The target was a DUF1937 domain-containing protein from Halodesulfovibrio.

Target sequence: MLNIYLTCPYTYSDKSICREQFDVAAQLASQVIASGELIFSPVLLGHPIILQHTSFPTTSYEEWALSAWEKIRHQAESLHSWADALLVVDLEGTSECTQVQLDIALFRKAEKPVRFVKPTHVQNQLVTLLEELKRSKLSRL

Starting minibinder sequence: QKTLEEEVEEAVDKVLERYKKKGKKLTKAMVKEIMAKLERYLKKGYLSAKTLANIRKRVEELYASQ

Predicted complex (target, then binder):
Amino acid sequence: MLNIYLTCPYTYSDKSICREQFDVAAQLASQVIASGELIFSPVLLGHPIILQHTSFPTTSYEEWALSAWEKIRHQAESLHSWADALLVVDLEGTSECTQVQLDIALFRKAEKPVRFVKPTHVQNQLVTLLEELKRSKLSRL
Amino acid sequence: QKTLEEEVEEAVDKVLERYKKKGKKLTKAMVKEIMAKLERYLKKGYLSAKTLANIRKRVEELYASQ
Repeated sequence: MLNIYLTCPYTYSDKSICREQFDVAAQLASQVIASGELIFSPVLLGHPIILQHTSFPTTSYEEWALSAWEKIRHQAESLHSWADALLVVDLEGTSECTQVQLDIALFRKAEKPVRFVKPTHVQNQLVTLLEELKRSKLSRL
Repeated sequence: QKTLEEEVEEAVDKVLERYKKKGKKLTKAMVKEIMAKLERYLKKGYLSAKTLANIRKRVEELYASQ
């Protein structure tokens, strides 16, 4: 059983873009679960929480979302040690997303596998990729 | 064999370079987000205060040049 950390861009300041990013992350996470593996993603944890805008009307949505996202990312960093591999969702903006690139750097330094997944060909690529990662993990045991 | 500090610095610099190449503009919110993450990394010992200051200078210079 693999512990998968799923990272992708999250544009908290634009509700329609972040909804699309959340939906892609959720679809991929569903397929990881269906394959018999475990999943964590900061986007899946954070998106429903950020939408509540609990500080309304005291702070603007943008101020709230920035603060909440930073706390969620801080919590998420503790899951790096739990994770066996990093899955990076290859969306528009992934290469320019500092948090995604920092996740990649930390996982590579920890010598944990990093793999990129495109949303458009997910089913076949994901199954093959997860089988490869499981084989690789078992050979190190 | 890169240190964690070198990996972190390279990751940020590559993001800044991609913004420059694509003609994309950093926003004030993005600058704040980058610096908040790096300050947390400083507290964790992932990078030195000198490296943080160097990265901050490069981020602010790119932002100002826009």

None of these binders was made or assayed; the structures and outcomes are all computed predictions.

## Step 1: A36L

A36L enlarged an alanine on the binder's helix 2 that only grazed target E70. In this variant, the binder's predicted hold on the target was stronger, and it became the incumbent. The leucine lay against target L66 and E70, probably filling space that alanine left open. Binder E33 also gained contact with target L66 and binder K37 with target E70, while binder Y41 formed a hydrogen bond to target E77.

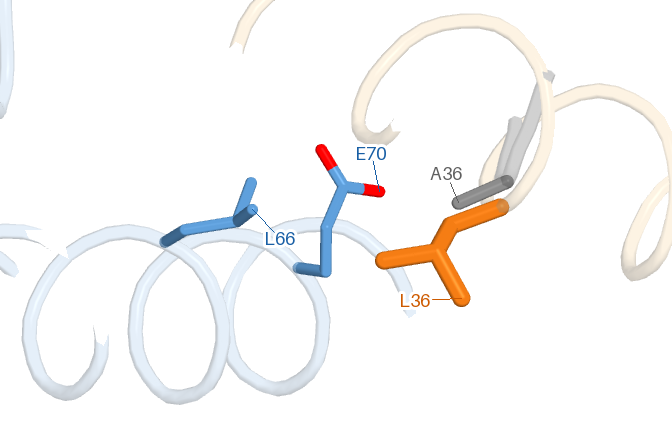
A36L beside target L66 and E70, with the old side chain gray, the new one orange and target residues blue. Dashes in these pictures mark polar contacts in a single prediction; the text counts only contacts that most of the models share.

## Step 2: A11M

A11M replaced a helix 1 alanine that sat against target Q101 and L102. Predicted affinity fell far below the incumbent's. The binder could no longer be placed reliably on the target, so there were no new contacts to inspect. Most likely the helix lay too close to the target here to accommodate methionine.

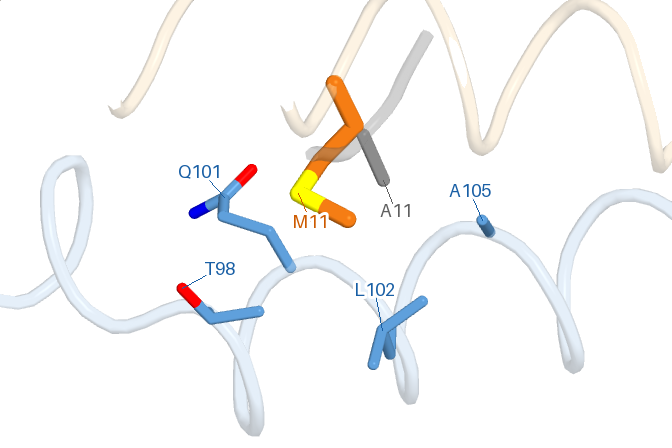
A11M with target T98, Q101, L102 and A105.

## Step 3: R40L

On helix 2, R40L removed an arginine that formed salt bridges with target E70 and E77 and leaned on target H74. In terms of binding, this presumably made the binder inferior to the incumbent. Leucine kept only the H74 contact. Binder K37 paired with target E77 but stopped packing against target E70 and Q99, and binder E33 left target L66. The lysine apparently could not make up for the arginine in this acidic patch.

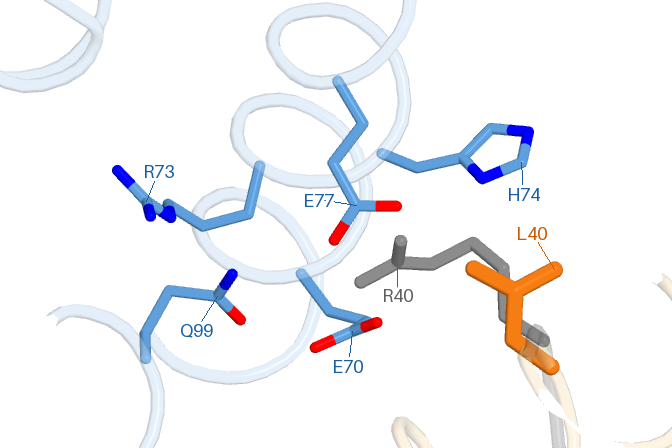
R40L with target E70, R73, H74, E77 and Q99.

## Step 4: R40I

R40I exchanged the same salt-bridging arginine for isoleucine. The replacement was predicted to render the binder far less potent than the incumbent. Again only target H74 stayed in contact, and binder K37 traded target E70 for E77. The lost charge probably hurt as it had with leucine, and the poorer fit of a beta-branched residue in a helix may explain the larger penalty.

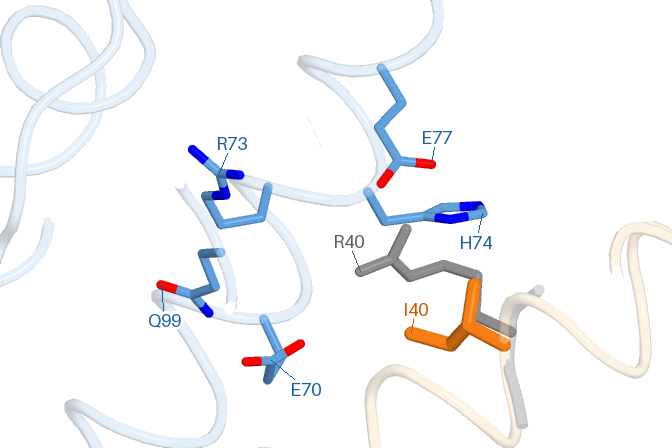
R40I with target E70, R73, H74, E77 and Q99.

## Step 5: A29M

A29M lengthened an alanine early in helix 2 that lay just within reach of target Y12, E62 and L66. The variant's modelled hold on the target was stronger, and A29M joined A36L in the incumbent. Methionine settled against target E62 and L66. Unlike binder position 11, this site seemed to have room for a long, flexible side chain to cover more nonpolar surface.

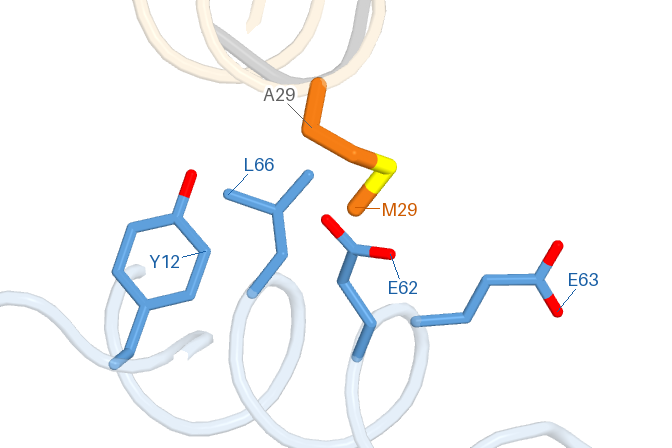
A29M with target Y12, E62, E63 and L66.

## Step 6: K44N

At the other end of helix 2, K44N replaced a lysine that was salt-bridged to target E77. Computed affinity diminished versus the incumbent. Asparagine only brushed target H74 and E77, and binder Y46 came away from target L106. A short, neutral amide was probably a poor substitute for a positive charge that could reach the glutamate.

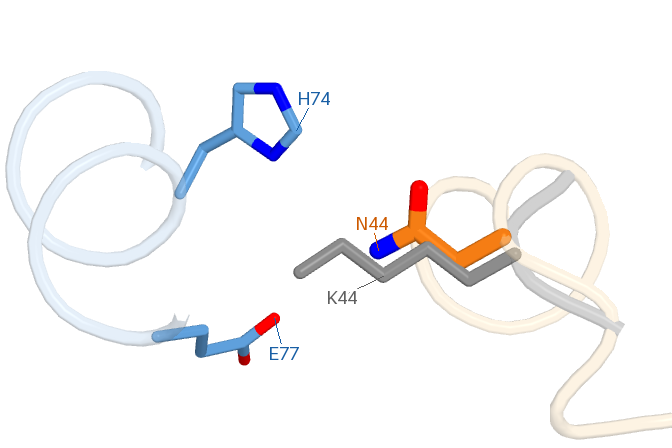
K44N with target H74 and E77.

## Step 7: I34R

I34R put arginine in place of a helix 2 isoleucine resting on target T98. In predicted binding, this made the binder far inferior to the incumbent. No dependable bound arrangement emerged. A long, charged side chain may have been impossible to bury where the compact, nonpolar one had fitted.

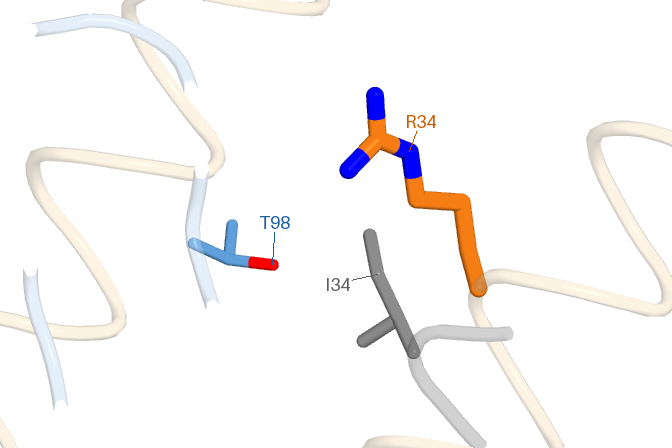
I34R with target T98.

## Step 8: K32R

K32R kept the positive charge of a helix 2 lysine lying along target L66. It was expected to leave the binder about as potent as the incumbent, and was not kept. Arginine retained that contact and added a salt bridge to target E63. If exposed to water, such a pair might barely repay the cost of desolvating it.

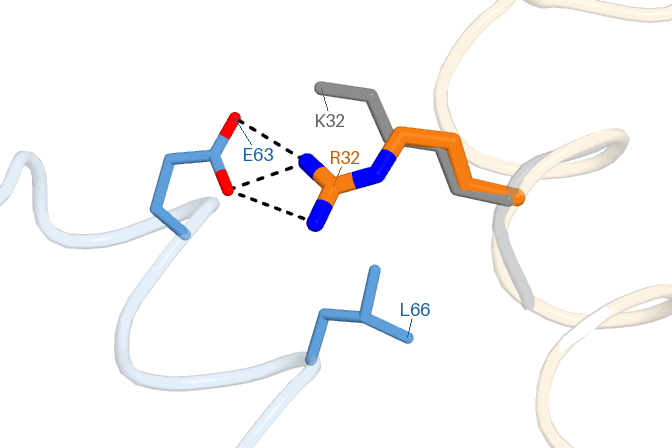
K32R with target E63 and L66.

## Step 9: T51V

T51V changed a helix 3 threonine that had no lasting contact with the target. The binder's predicted hold was essentially unchanged, and the incumbent stayed. Valine did not engage the target either, so swapping a hydroxyl for a methyl probably mattered little to the interface.

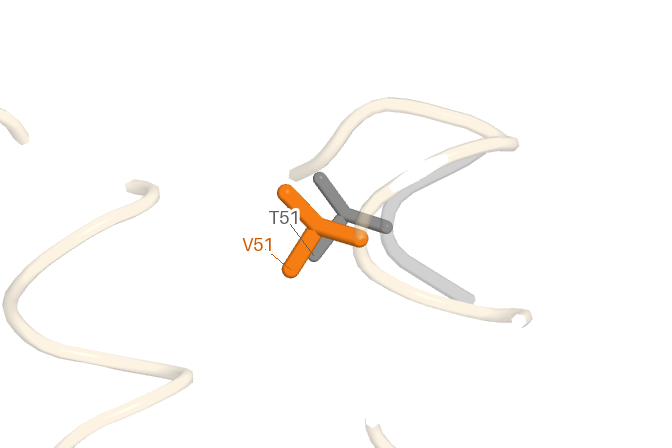
T51V, with no target residue near enough to draw.

## Step 10: E33Q

E33Q neutralized a helix 2 glutamate that hydrogen-bonded to target Y12, lay against Y12 and L66, and sat near the like charge of target E70. Predicted affinity stayed at about the incumbent's level, so the glutamate remained. Glutamine packed against all of these and hydrogen-bonded to E70 instead of Y12, while binder M29 reached target E63. However, binder Y41 lost its hydrogen bond to target E77, and the gains and losses may have cancelled.

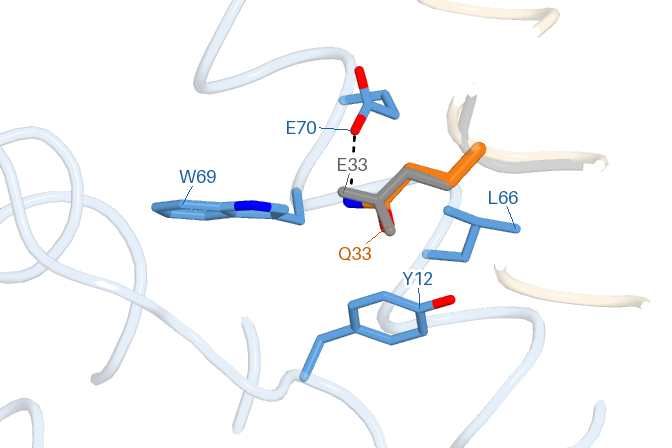
E33Q with target Y12, L66, W69 and E70.

## Step 11: E33G

E33G removed the same side chain altogether from beside target Y12, L66 and E70. In modelled binding, the variant was on par with the incumbent and was not adopted. Glycine scarcely met target L66 and E70. Binder M29 again reached target E63, while the hydrogen bonds from binder K37 and Y41 to target Q99 and E77, respectively, disappeared. The glutamate seemed to contribute little overall, perhaps because repulsion offset its favorable contacts.

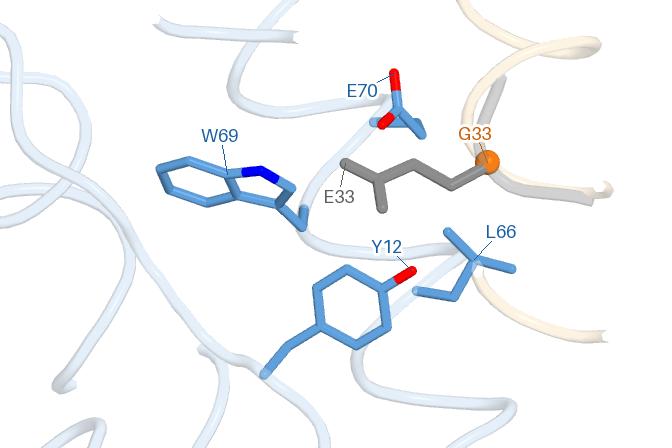
E33G with target Y12, L66, W69 and E70.

## Step 12: V8T and E33W

V8T placed a hydroxyl on helix 1 where valine lightly touched target L102, and E33W put a large ring where glutamate met target Y12 and L66. Together they were predicted to render the binder far less potent than the incumbent. The complex could not be modelled with confidence. Tryptophan may have crowded the interface, or threonine may have weakened the binder's nonpolar packing, but neither replacement was tried alone.

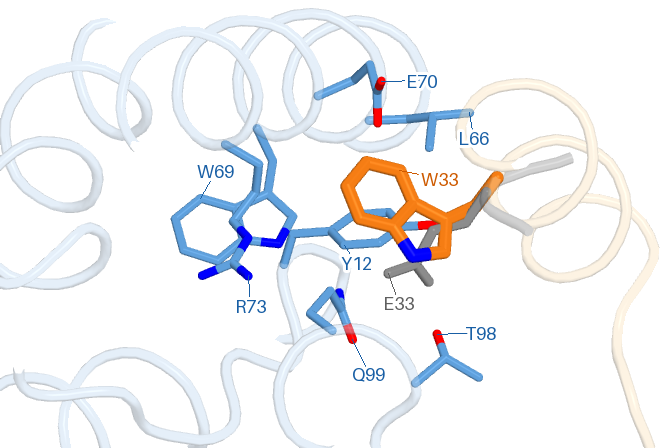
E33W with surrounding target residues, including Y12, L66, W69 and E70.

## Step 13: E7L and R18S

On helix 1, E7L replaced a glutamate that skimmed target A105 and K109, while R18S shortened an arginine that lay on target S95 and hydrogen-bonded to its backbone. The variant's computed hold was stronger, and both replacements entered the incumbent. Leucine packed against target K109, and serine nestled against target S95 and E96, hydrogen-bonding to each. Binder K24 also gained a salt bridge to target E92 and packing against E96. Nonpolar contact along the target lysine's stem, a closer fit around the serine, or both could account for the gain.

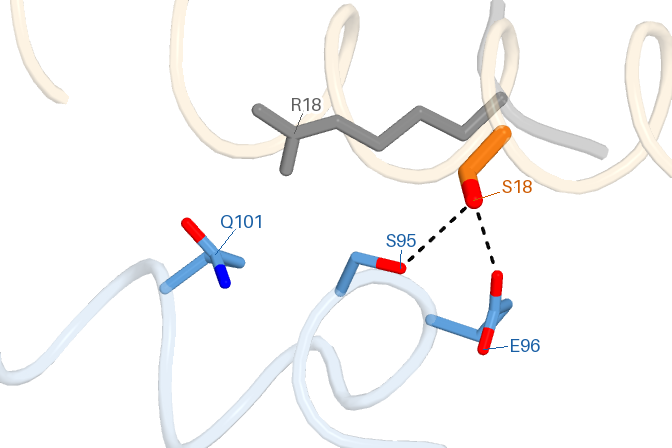
R18S with target S95, E96 and Q101.

## Step 14: K32R

K32R was tried on the updated incumbent, where the helix 2 lysine still rested on target L66. Predicted affinity was about the same, and the lysine stayed. Arginine kept that contact and again bridged to target E63, while binder Y41 packed against target E77. As in step 8, the added charge pair seemed to be worth little.

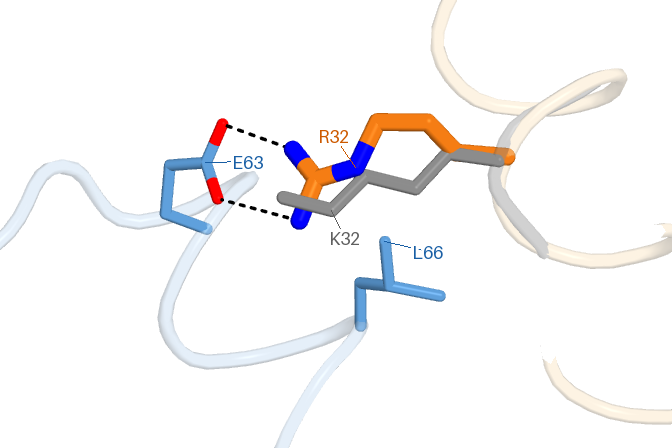
K32R beside target E63 and L66.

## Step 15: K14I and Y41F

K14I removed a helix 1 positive charge near target R108. Y41F took the hydroxyl off a helix 2 tyrosine that hydrogen-bonded to target E77 and covered target L102 and L106. For binding, the pair presumably left the design on par with the incumbent, and neither was kept. Isoleucine met target Q101, while phenylalanine preserved the leucine contacts without the hydrogen bond. The ring may have mattered more than its hydroxyl, though opposing effects could have been hidden in the pair.

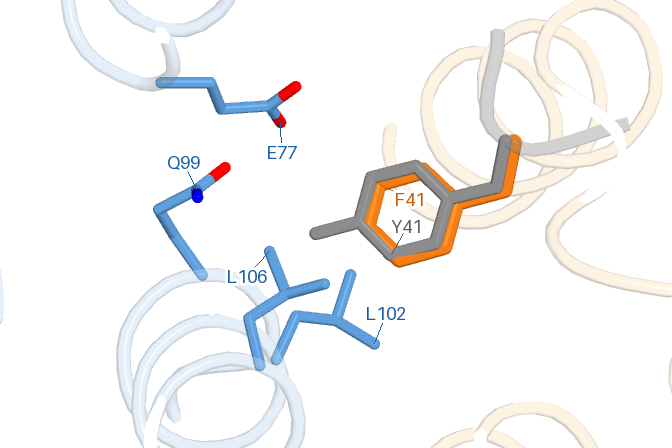
Y41F with target E77, Q99, L102 and L106.

## Step 16: T3S and K37A

T3S altered a loop residue in marginal contact with target K109. K37A truncated a helix 2 lysine that lay against target L102, salt-bridged to target E70 and hydrogen-bonded to target Q99. The binder was predicted to remain about equally potent, so the incumbent stood. Serine and alanine only grazed those same neighbors. Binder R40 took over the hydrogen bond to Q99, and binder E33 was no longer close to E70, which may have compensated.

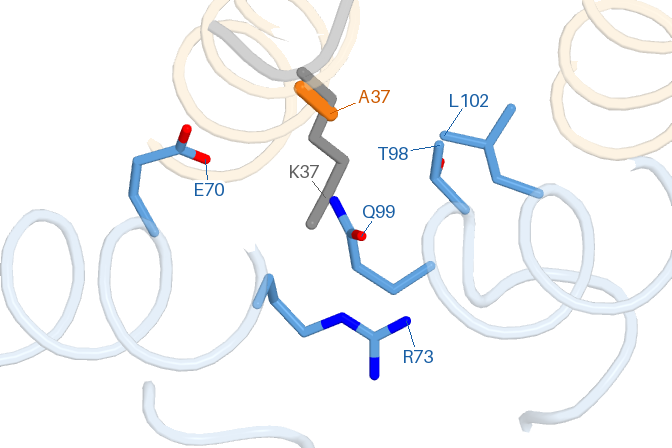
K37A with target E70, R73, T98, Q99 and L102.

## Step 17: K14I

K14I alone replaced the helix 1 lysine near target R108. The binder's modelled hold was effectively unchanged, and the replacement was not carried forward. Isoleucine again lay against target Q101, and the repulsion it relieved was probably mild. This also suggested that Y41F had been roughly neutral in step 15.

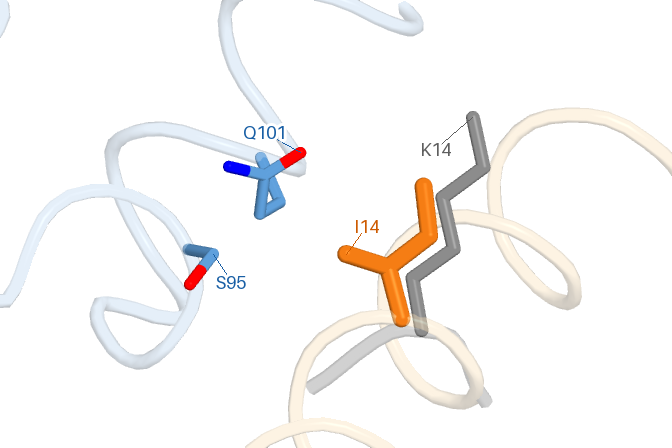
K14I with target S95 and Q101.

## Step 18: K14P and R40Y

K14P put proline at that same helix 1 position near target R108, and R40Y replaced the helix 2 arginine engaging target E70, H74 and E77. Computed affinity dropped sharply from the incumbent's. Proline made no persistent target contact, and tyrosine kept only H74. Binder Y41 gained packing against target E77, but binder V15, S18 and K22 lost theirs against target Q101, S95 and E96, respectively. A distorted helix and the missing salt bridges were both plausible causes, and their shares could not be separated.

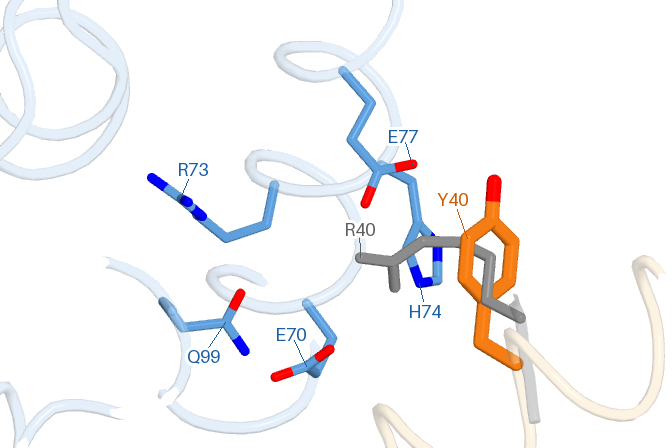
R40Y with target E70, R73, H74, E77 and Q99.

## The best design and what the predictions favored

The best design came from step 13 and carried E7L, R18S, A29M and A36L. Its interface was modelled with confidence, and its predicted binding was far better than the starting design's.

Final sequence: QKTLEELVEEAVDKVLESYKKKGKKLTKMMVKEIMLKLERYLKKGYLSAKTLANIRKRVEELYASQ

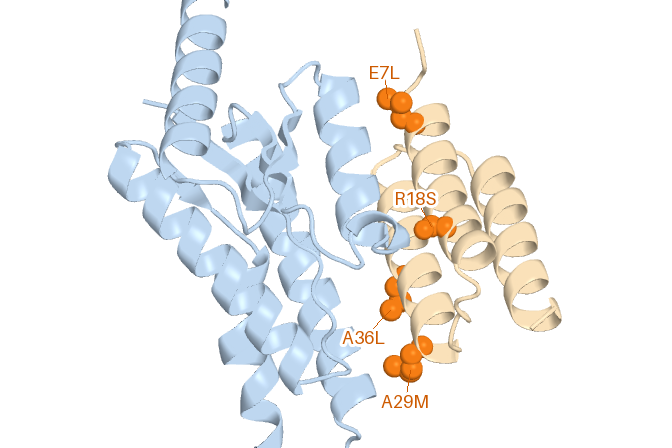
The whole final complex, with the target pale blue, the binder pale orange and side chains that differ from the start as orange spheres.

The predictions favored sizeable nonpolar side chains at binder positions 29 and 36, around target L66, and long, positive ones at 40 and 44, facing the acidic patch of target E70 and E77. Leucine at binder position 7 and serine at 18 were favored as a pair. The modelled interface also rested on binder L4, V8, Y46 and an aromatic ring at 41 covering the target's L102 and L106 patch, and on binder K22 and K24 pairing with target E96, though none of these was varied alone.

The predictions also favored keeping binder position 11 small and 34 compact and nonpolar. They argued against removing the charge at 40 or 44, and against the combinations V8T with E33W and K14P with R40Y. Adding a salt bridge at binder position 32, or relieving like-charge contacts at 14 or 33, brought no clear predicted gain.